# Editing a nanobody against a phage tail assembly protein

The target is a phage tail assembly protein from the FCB group: MEYTLIKPVTKSNGEEIKTVEIRESFTGRDVRTVCNSKGEGDAQVKLVVCATGFSDTFVDNMDARDVNAISKMVKPFFSVGEN

The starting nanobody, numbered sequentially along its chain: QVQLQESGGGLEQPGGSLRLSCATSGVTDIIIALGWYRQAPGKQRELVATFFMEVIKDYADFVEGRFTISRDNAKNTVYLQMNGLRPEDTAVYYCHAALFDERTNRRSYYWGQGTQVTVSS

Backbone model:
Amino acid sequence: MEYTLIKPVTKSNGEEIKTVEIRESFTGRDVRTVCNSKGEGDAQVKLVVCATGFSDTFVDNMDARDVNAISKMVKPFFSVGEN
Amino acid sequence: QVQLQESGGGLEQPGGSLRLSCATSGVTDIIIALGWYRQAPGKQRELVATFFMEVIKDYADFVEGRFTISRDNAKNTVYLQMNGLRPEDTAVYYCHAALFDERTNRRSYYWGQGTQVTVSS
């Protein structure tokens, strides 16, 4: 699925990112990555990293409203489903 | 064996308050999500509030700040404090857990039996 950033982000190469593709399917490794978080802020960053493929540093510089929105969109894909 | 047992439901007036409890037992795997869903007659079950990865509180938009999720780790219990109750909050409220087994990389999902909340007009 696609998400439009509230605040576009500029990559180091000058490219402006206005929309991001959000993953809808996550592996056990993705769950393990988020489970190894060290508090709420770290967990949200790792969740967005898993969802977008962006680096931790890139996510650290995103607008908090965008981080929160993406986190809310993808949490159900981790917590509801078949074994 | 994982068990989730809800309590604290009941009949309340609009504007009233209730506190739901979910006692958990047998949880040895990592908790992905632990919280509350509800189902009104003729509607699909919907998220109300959950702890995600034990640290992030997540609320449905319809909660509008009226409900608060909390937990007591010593009692293995998660709570839903419901304030400002409205007739549309009438539903069966279910405790839900999503767990992760690190050895198999598999997820498992558990539901309680539900507790009825009725808000009269």

All structures and binding outcomes here are computed predictions, with no experimental measurements behind them.

## The binder's loops across the target surface

As long as I32T, D58E, F100H and Y109H are included together, the binder is predicted to fall far short of the running best, here the starting design. Originally, binder I32 rests against target V31, F78 and S79, binder F100 against target G28, V31 and R32, and binder Y109 along the target's tail. Making all of them more polar may cost hydrophobic contact, but the variant cannot be placed reliably.

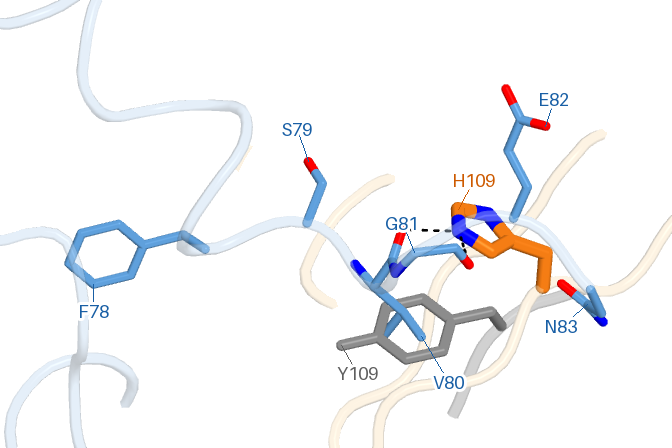
Y109H beside target residues F78 to N83, with the old side chain gray, the new one orange and the target blue. Only one of the repeated predictions is pictured each time, with dashes for its possible hydrogen bonds; the text counts only contacts that most of the models share.

Computationally, the binder carrying V55H and D58E binds better than the running best. Valine leaned on target G39 and E40, whereas histidine hydrogen bonds to the backbone of target C35 and S37. Aspartate only grazed target K75, and the longer glutamate forms a salt bridge with it. The pose shifts too, so either edit could be responsible. Both carry forward.

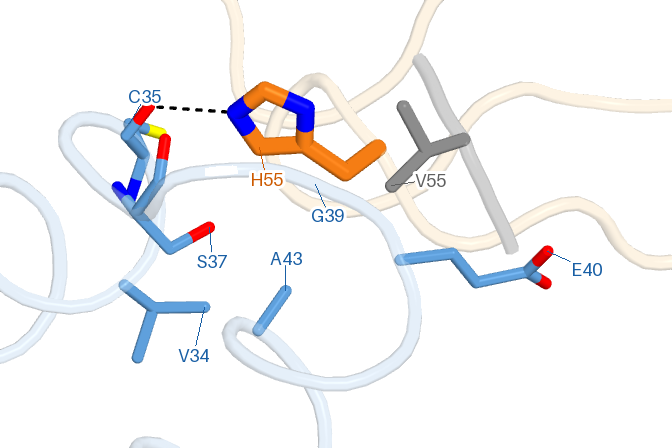
V55H among target C35, S37, G39, E40 and A43.

The predicted consequence of M53I with R107Y is greatly weakened binding. Binder M53 had nestled among target V31, V34, C35 and F78, while binder R107 hydrogen bonded to the target's F78 backbone. Isoleucine's early branch may fit poorly, or tyrosine may miss that bond, but no dependable model emerges to settle it.

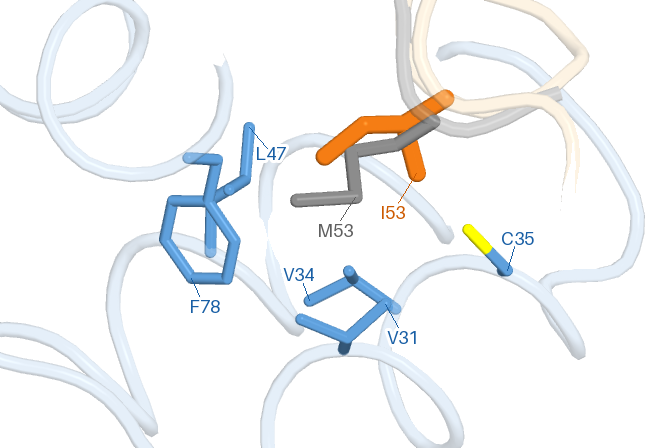
M53I beside target V31, V34, C35, L47 and F78.

For the binder carrying I32F, I56F, F100W and R107Y, modelled association is strongly disfavored relative to the running best. Bulky rings replace side chains that met target V31, A43, G28 and S79, respectively. Crowding is plausible, though the new arrangement is too uncertain to read.

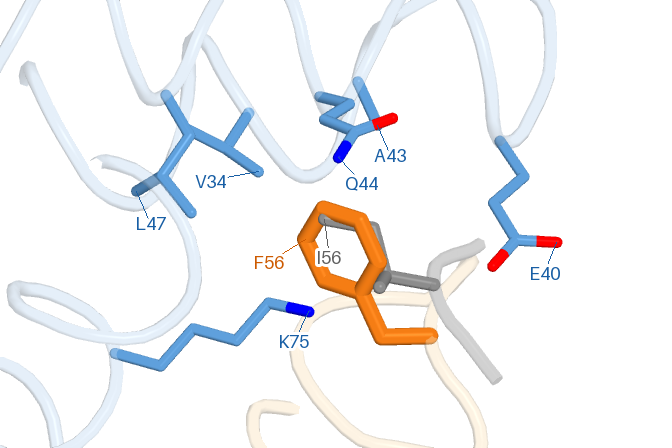
I56F near target E40, A43, Q44 and L47.

The computed effect of A33V, I56H, E58L and Y109F is sharply reduced target engagement, with no trustworthy placement. Leucine cannot keep the salt bridge to target K75, histidine brings polarity beside target A43, and phenylalanine lacks the hydroxyl that may have bonded to the target's S79 backbone. Any of these could contribute.

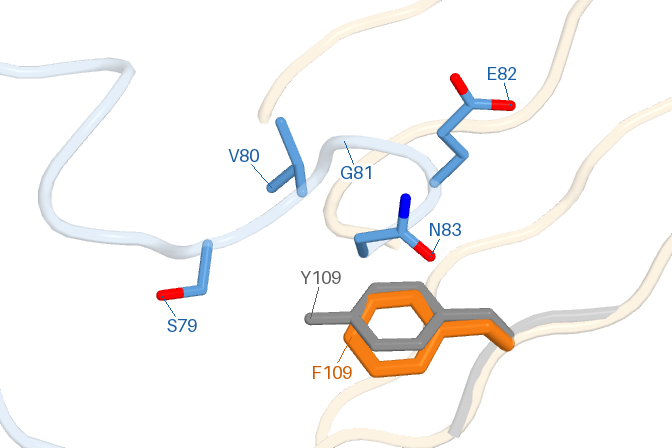
Y109F, laid onto the earlier design's pose, beside target S79 to N83.

## Around target V80 and R32

With A98L included, the binder is expected to underperform the running best. The small alanine sat against target V80, while leucine only brushes target F78 and S79. Binder I30 and I32 also lose their hold on target V31, suggesting that in this design the extra bulk displaces the neighboring CDR1 loop.

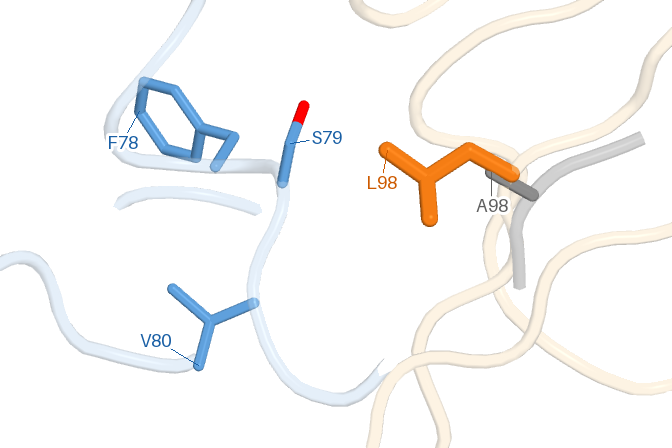
A98L beside target F78, S79 and V80.

Computationally, the variant carrying F52W and E102D binds less well than the running best. Tryptophan keeps target K75 and F78 and trades target V80 for L47, and aspartate retains the salt bridge to target R32. However, binder I32 and A33 both leave target V80, so the cost may lie in disturbed packing nearby.

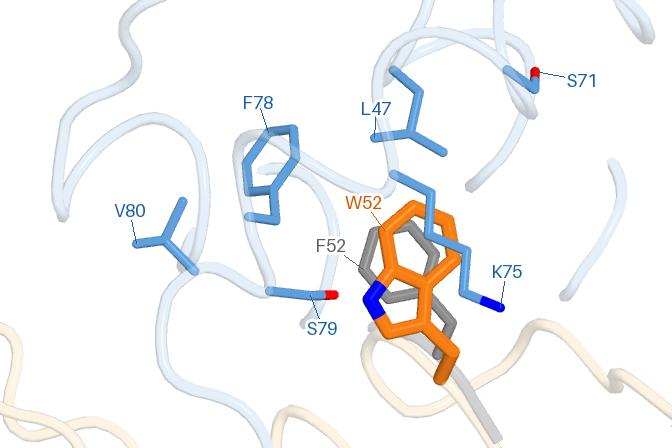
F52W among target L47, K75, F78 and V80.

The consequence of F100Y with E102R is much weaker predicted binding, and no clear binding mode. Binder F100 lay on target G28, and binder E102 paired with target R32. Arginine would set one positive charge against another, a likely penalty, although the tyrosine's share is unknown.

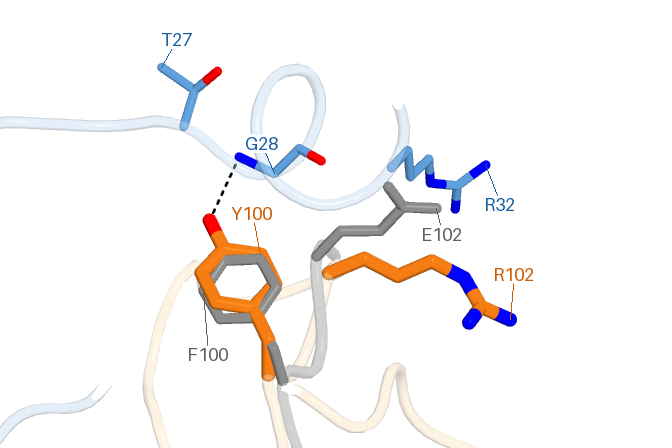
F100Y and E102R near target T27, G28 and R32.

## CDR2 and the patch around target G28

For the binder carrying H55P and F100E, predicted association is heavily disfavored relative to the running best. Proline cannot donate histidine's hydrogen bonds to target C35 and S37, and glutamate puts a charge where a ring covered target G28. Both explanations are inferences, since the complex is not modelled convincingly.

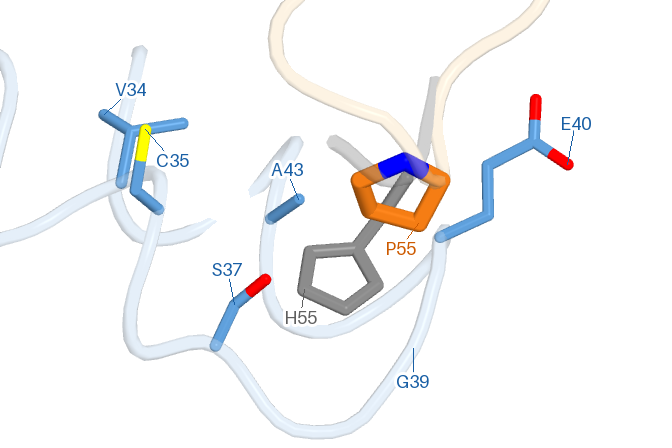
H55P beside target C35, S37, G39 and A43.

The modelled effect of I31L, A33L, F52L and Y109K is reduced engagement. Binder position 31 stays peripheral, and binder L33 loses alanine's contact with target V80. Binder L52 keeps target K75 but gives up F78 and V80. Lysine retains only target V80 from tyrosine's long contact with the tail, so the interface seems to thin in several places.

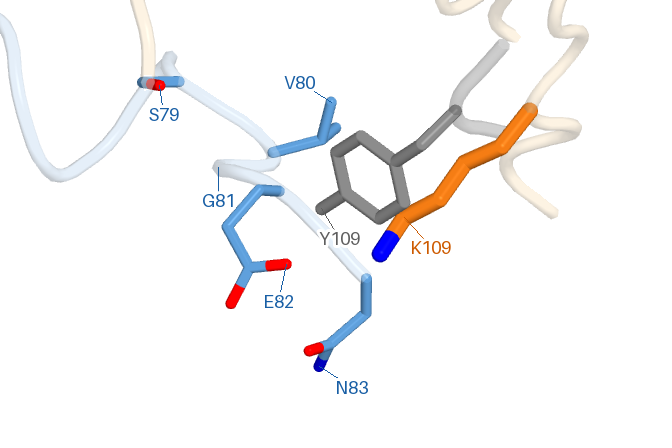
Y109K along target S79, V80, G81, E82 and N83.

With I56M as its only edit, the binder is predicted to trail the running best by a wide margin. Isoleucine fitted against target A43 and Q44, and the methionine variant finds no reliable position on the target. Both residues are hydrophobic, so this spot probably depends on isoleucine's compact, branched shape.

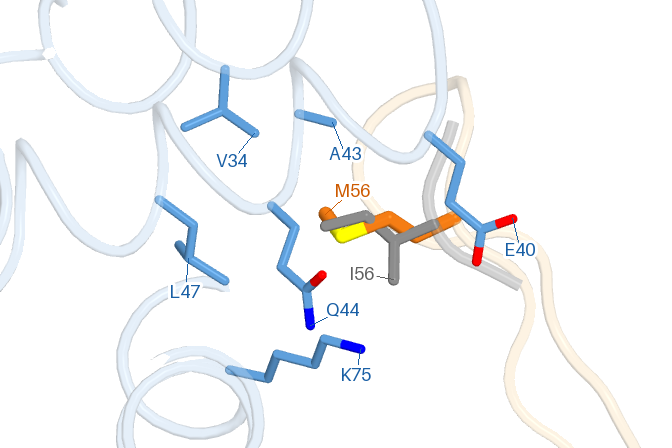
I56M near target E40, A43, Q44 and L47.

Computationally, the binder carrying F100I compares favorably with the running best. Phenylalanine reached only target G28 in this design, while isoleucine also meets target V31. Binder N105 now touches target T27, and binder R107 gains a hydrogen bond to the target's F26 backbone, although contacts with target V80 are lost. The smaller side chain may let CDR3 settle more snugly, and the edit is kept.

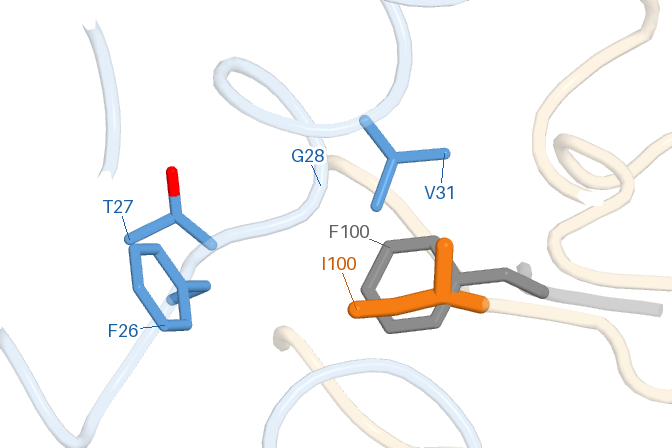
F100I beside target F26, T27, G28 and V31.

## The hydrophobic patch and the rim at target E40

The predicted consequence of A33T, M53L, S108T and Y109H is strengthened binding. Leucine keeps methionine's contacts with target V31, V34 and F78 and adds L47, apparently filling this greasy patch more fully. Histidine hydrogen bonds to the target's S79 backbone, where tyrosine had come to merely skim the tail. Binder T33 grazes target K75, and binder T108 makes no lasting contact. The credit cannot be divided, and all four edits carry forward.

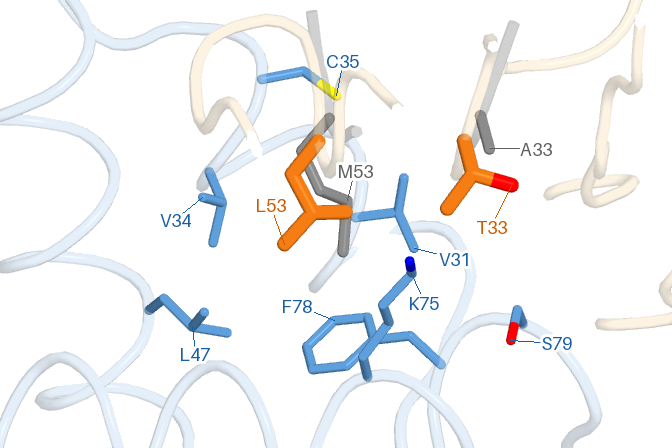
M53L and A33T with target V31, V34, L47, K75 and F78.

For the binder carrying E54G and K57R, computed association is disfavored relative to the running best. Arginine keeps lysine's backbone hydrogen bond to target E40 and adds a salt bridge. Glycine, however, gives up most of glutamate's contact with target C35 and may make CDR2 floppier.

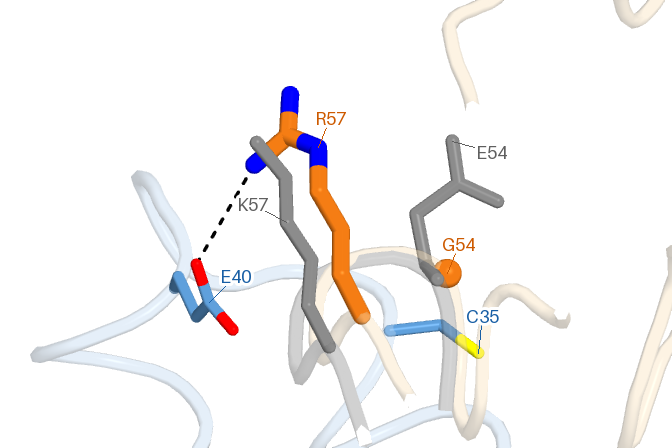
K57R and E54G beside target C35 and E40.

The expected effect of I32T, F52L, L53A and H55K is greatly reduced engagement. Alanine no longer reaches target V31, L47 or F78, and lysine keeps the bond to target C35 but loses the one to S37. Binder L52 retains its partners, and binder T32 swaps some packing for a hydrogen bond to the target's F78 backbone. The losses at binder positions 53 and 55 look the likeliest causes, though neither is isolated.

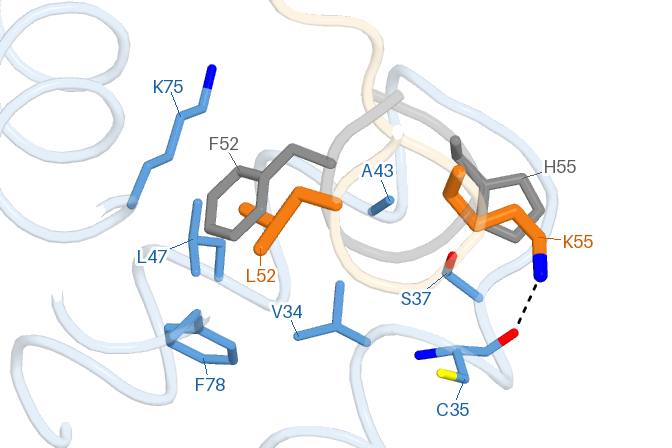
H55K and F52L with target C35, S37, A43, L47, K75 and F78.

With K57R alone, the binder is expected to track the running best closely, and the edit is not kept. The salt bridge to target E40 forms again without evident benefit, perhaps because water competes for both charges. This points to E54G as the liability in the earlier pair.

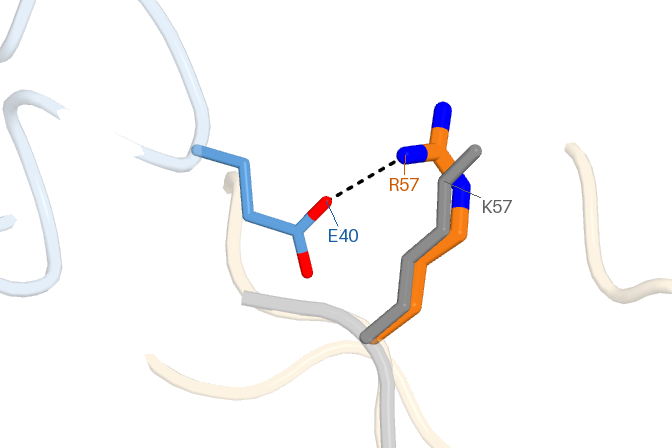
K57R beside target E40.

Computationally, the binder carrying K57R and A98L binds comparably to the running best, which stays in place. Arginine again pairs with target E40, and leucine presses on target S79, which alanine hardly reached. Binder I32 loses that same serine, and binder R107 trades a backbone bond from target F77 to V80. Leucine seems tolerable in this design, possibly because alanine no longer has a contact with target V80 to lose.

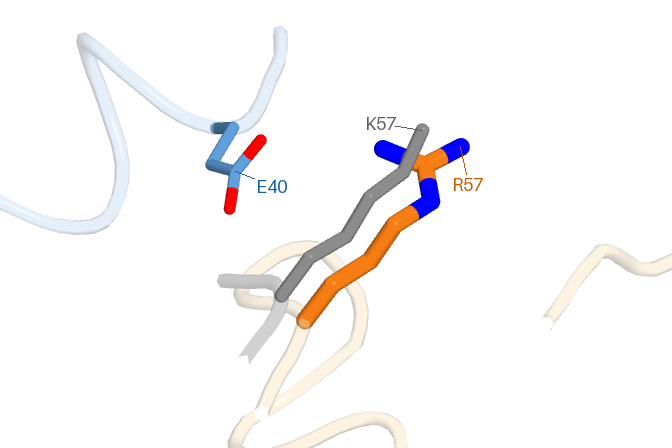
K57R in this variant, with target E40.

## The target backbone near F26 and F78

The modelled consequence of R107M is severely weakened binding. Arginine hydrogen bonded to the backbone of target F26, F77 and F78, bridging distant parts of the chain. Methionine lies against target S79 and V80, but its side chain cannot donate such bonds. Binder I30 and I32 lose contacts too, suggesting that arginine also steadies the surrounding interface.

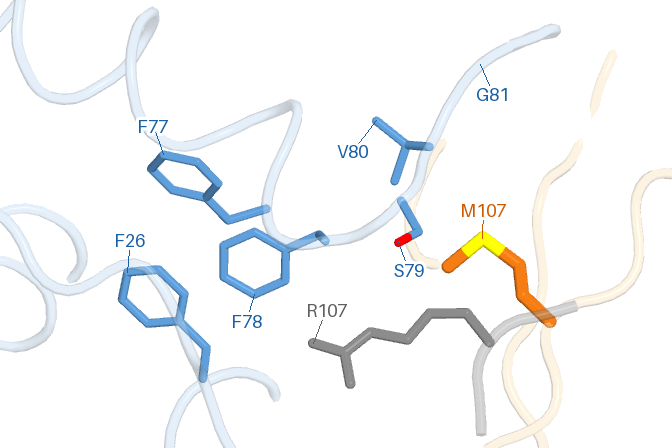
R107M among target F26, F77, F78, S79 and V80.

For the binder carrying I31P and A98L, predicted association is on par with the running best, and neither edit is kept. Proline, like isoleucine, only skirts target V31 and C35. Leucine again meets target S79, a gain perhaps offset as binder I32 loses that residue and binder R107 and H109 lose bonds to target F77 and S79, respectively.

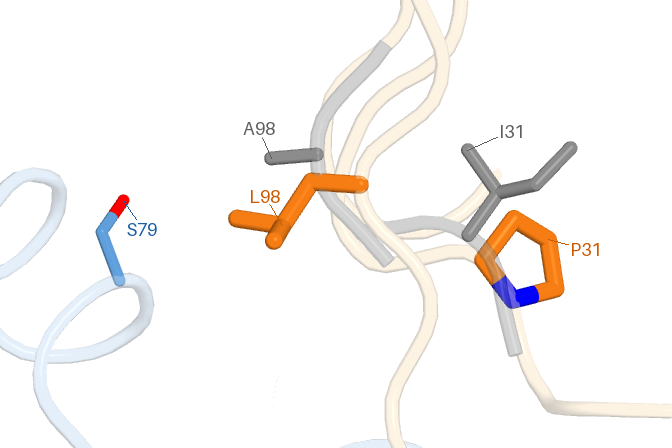
I31P and A98L with target S79.

## The interface as a whole

The overall best design carries A33T, M53L, V55H, D58E, F100I, S108T and Y109H. Its interface is modelled with confidence, and it is predicted to bind far better than the start.

Its sequence: QVQLQESGGGLEQPGGSLRLSCATSGVTDIIITLGWYRQAPGKQRELVATFFLEHIKEYADFVEGRFTISRDNAKNTVYLQMNGLRPEDTAVYYCHAALIDERTNRRTHYWGQGTQVTVSS

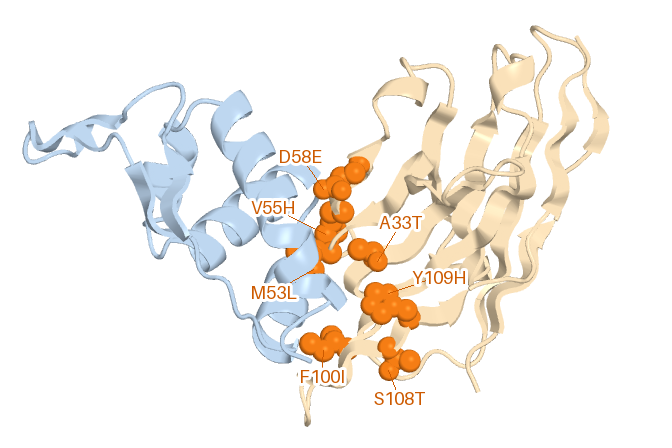
The final complex, with the target pale blue, the binder pale orange and side chains that differ from the start as orange spheres.

The predictions favor a binder that covers target V31, V34, L47 and F78 with well-fitted hydrophobic side chains, supplied here by binder I30, I32, F52, L53 and I100. Shape appears to matter: isoleucine is preferred to phenylalanine at binder position 100, and strongly preferred to methionine at position 56, against target A43 and Q44.

Around that core, they favor hydrogen bond donors that reach the target's backbone. Binder R107 has the clearest support, while binder H55, facing target C35 and S37, and binder H109, facing target S79, arrive alongside other edits. The favored designs also keep glutamates at binder positions 58 and 102, opposite target K75 and R32.

The predictions argue against replacing binder R107 or I56, or putting glycine at position 54. More tentatively, they disfavor shrinking position 53, reversing the charge at 102 and adding several large rings at once. An extra salt bridge to target E40 or more bulk at binder position 98 brings no predicted gain.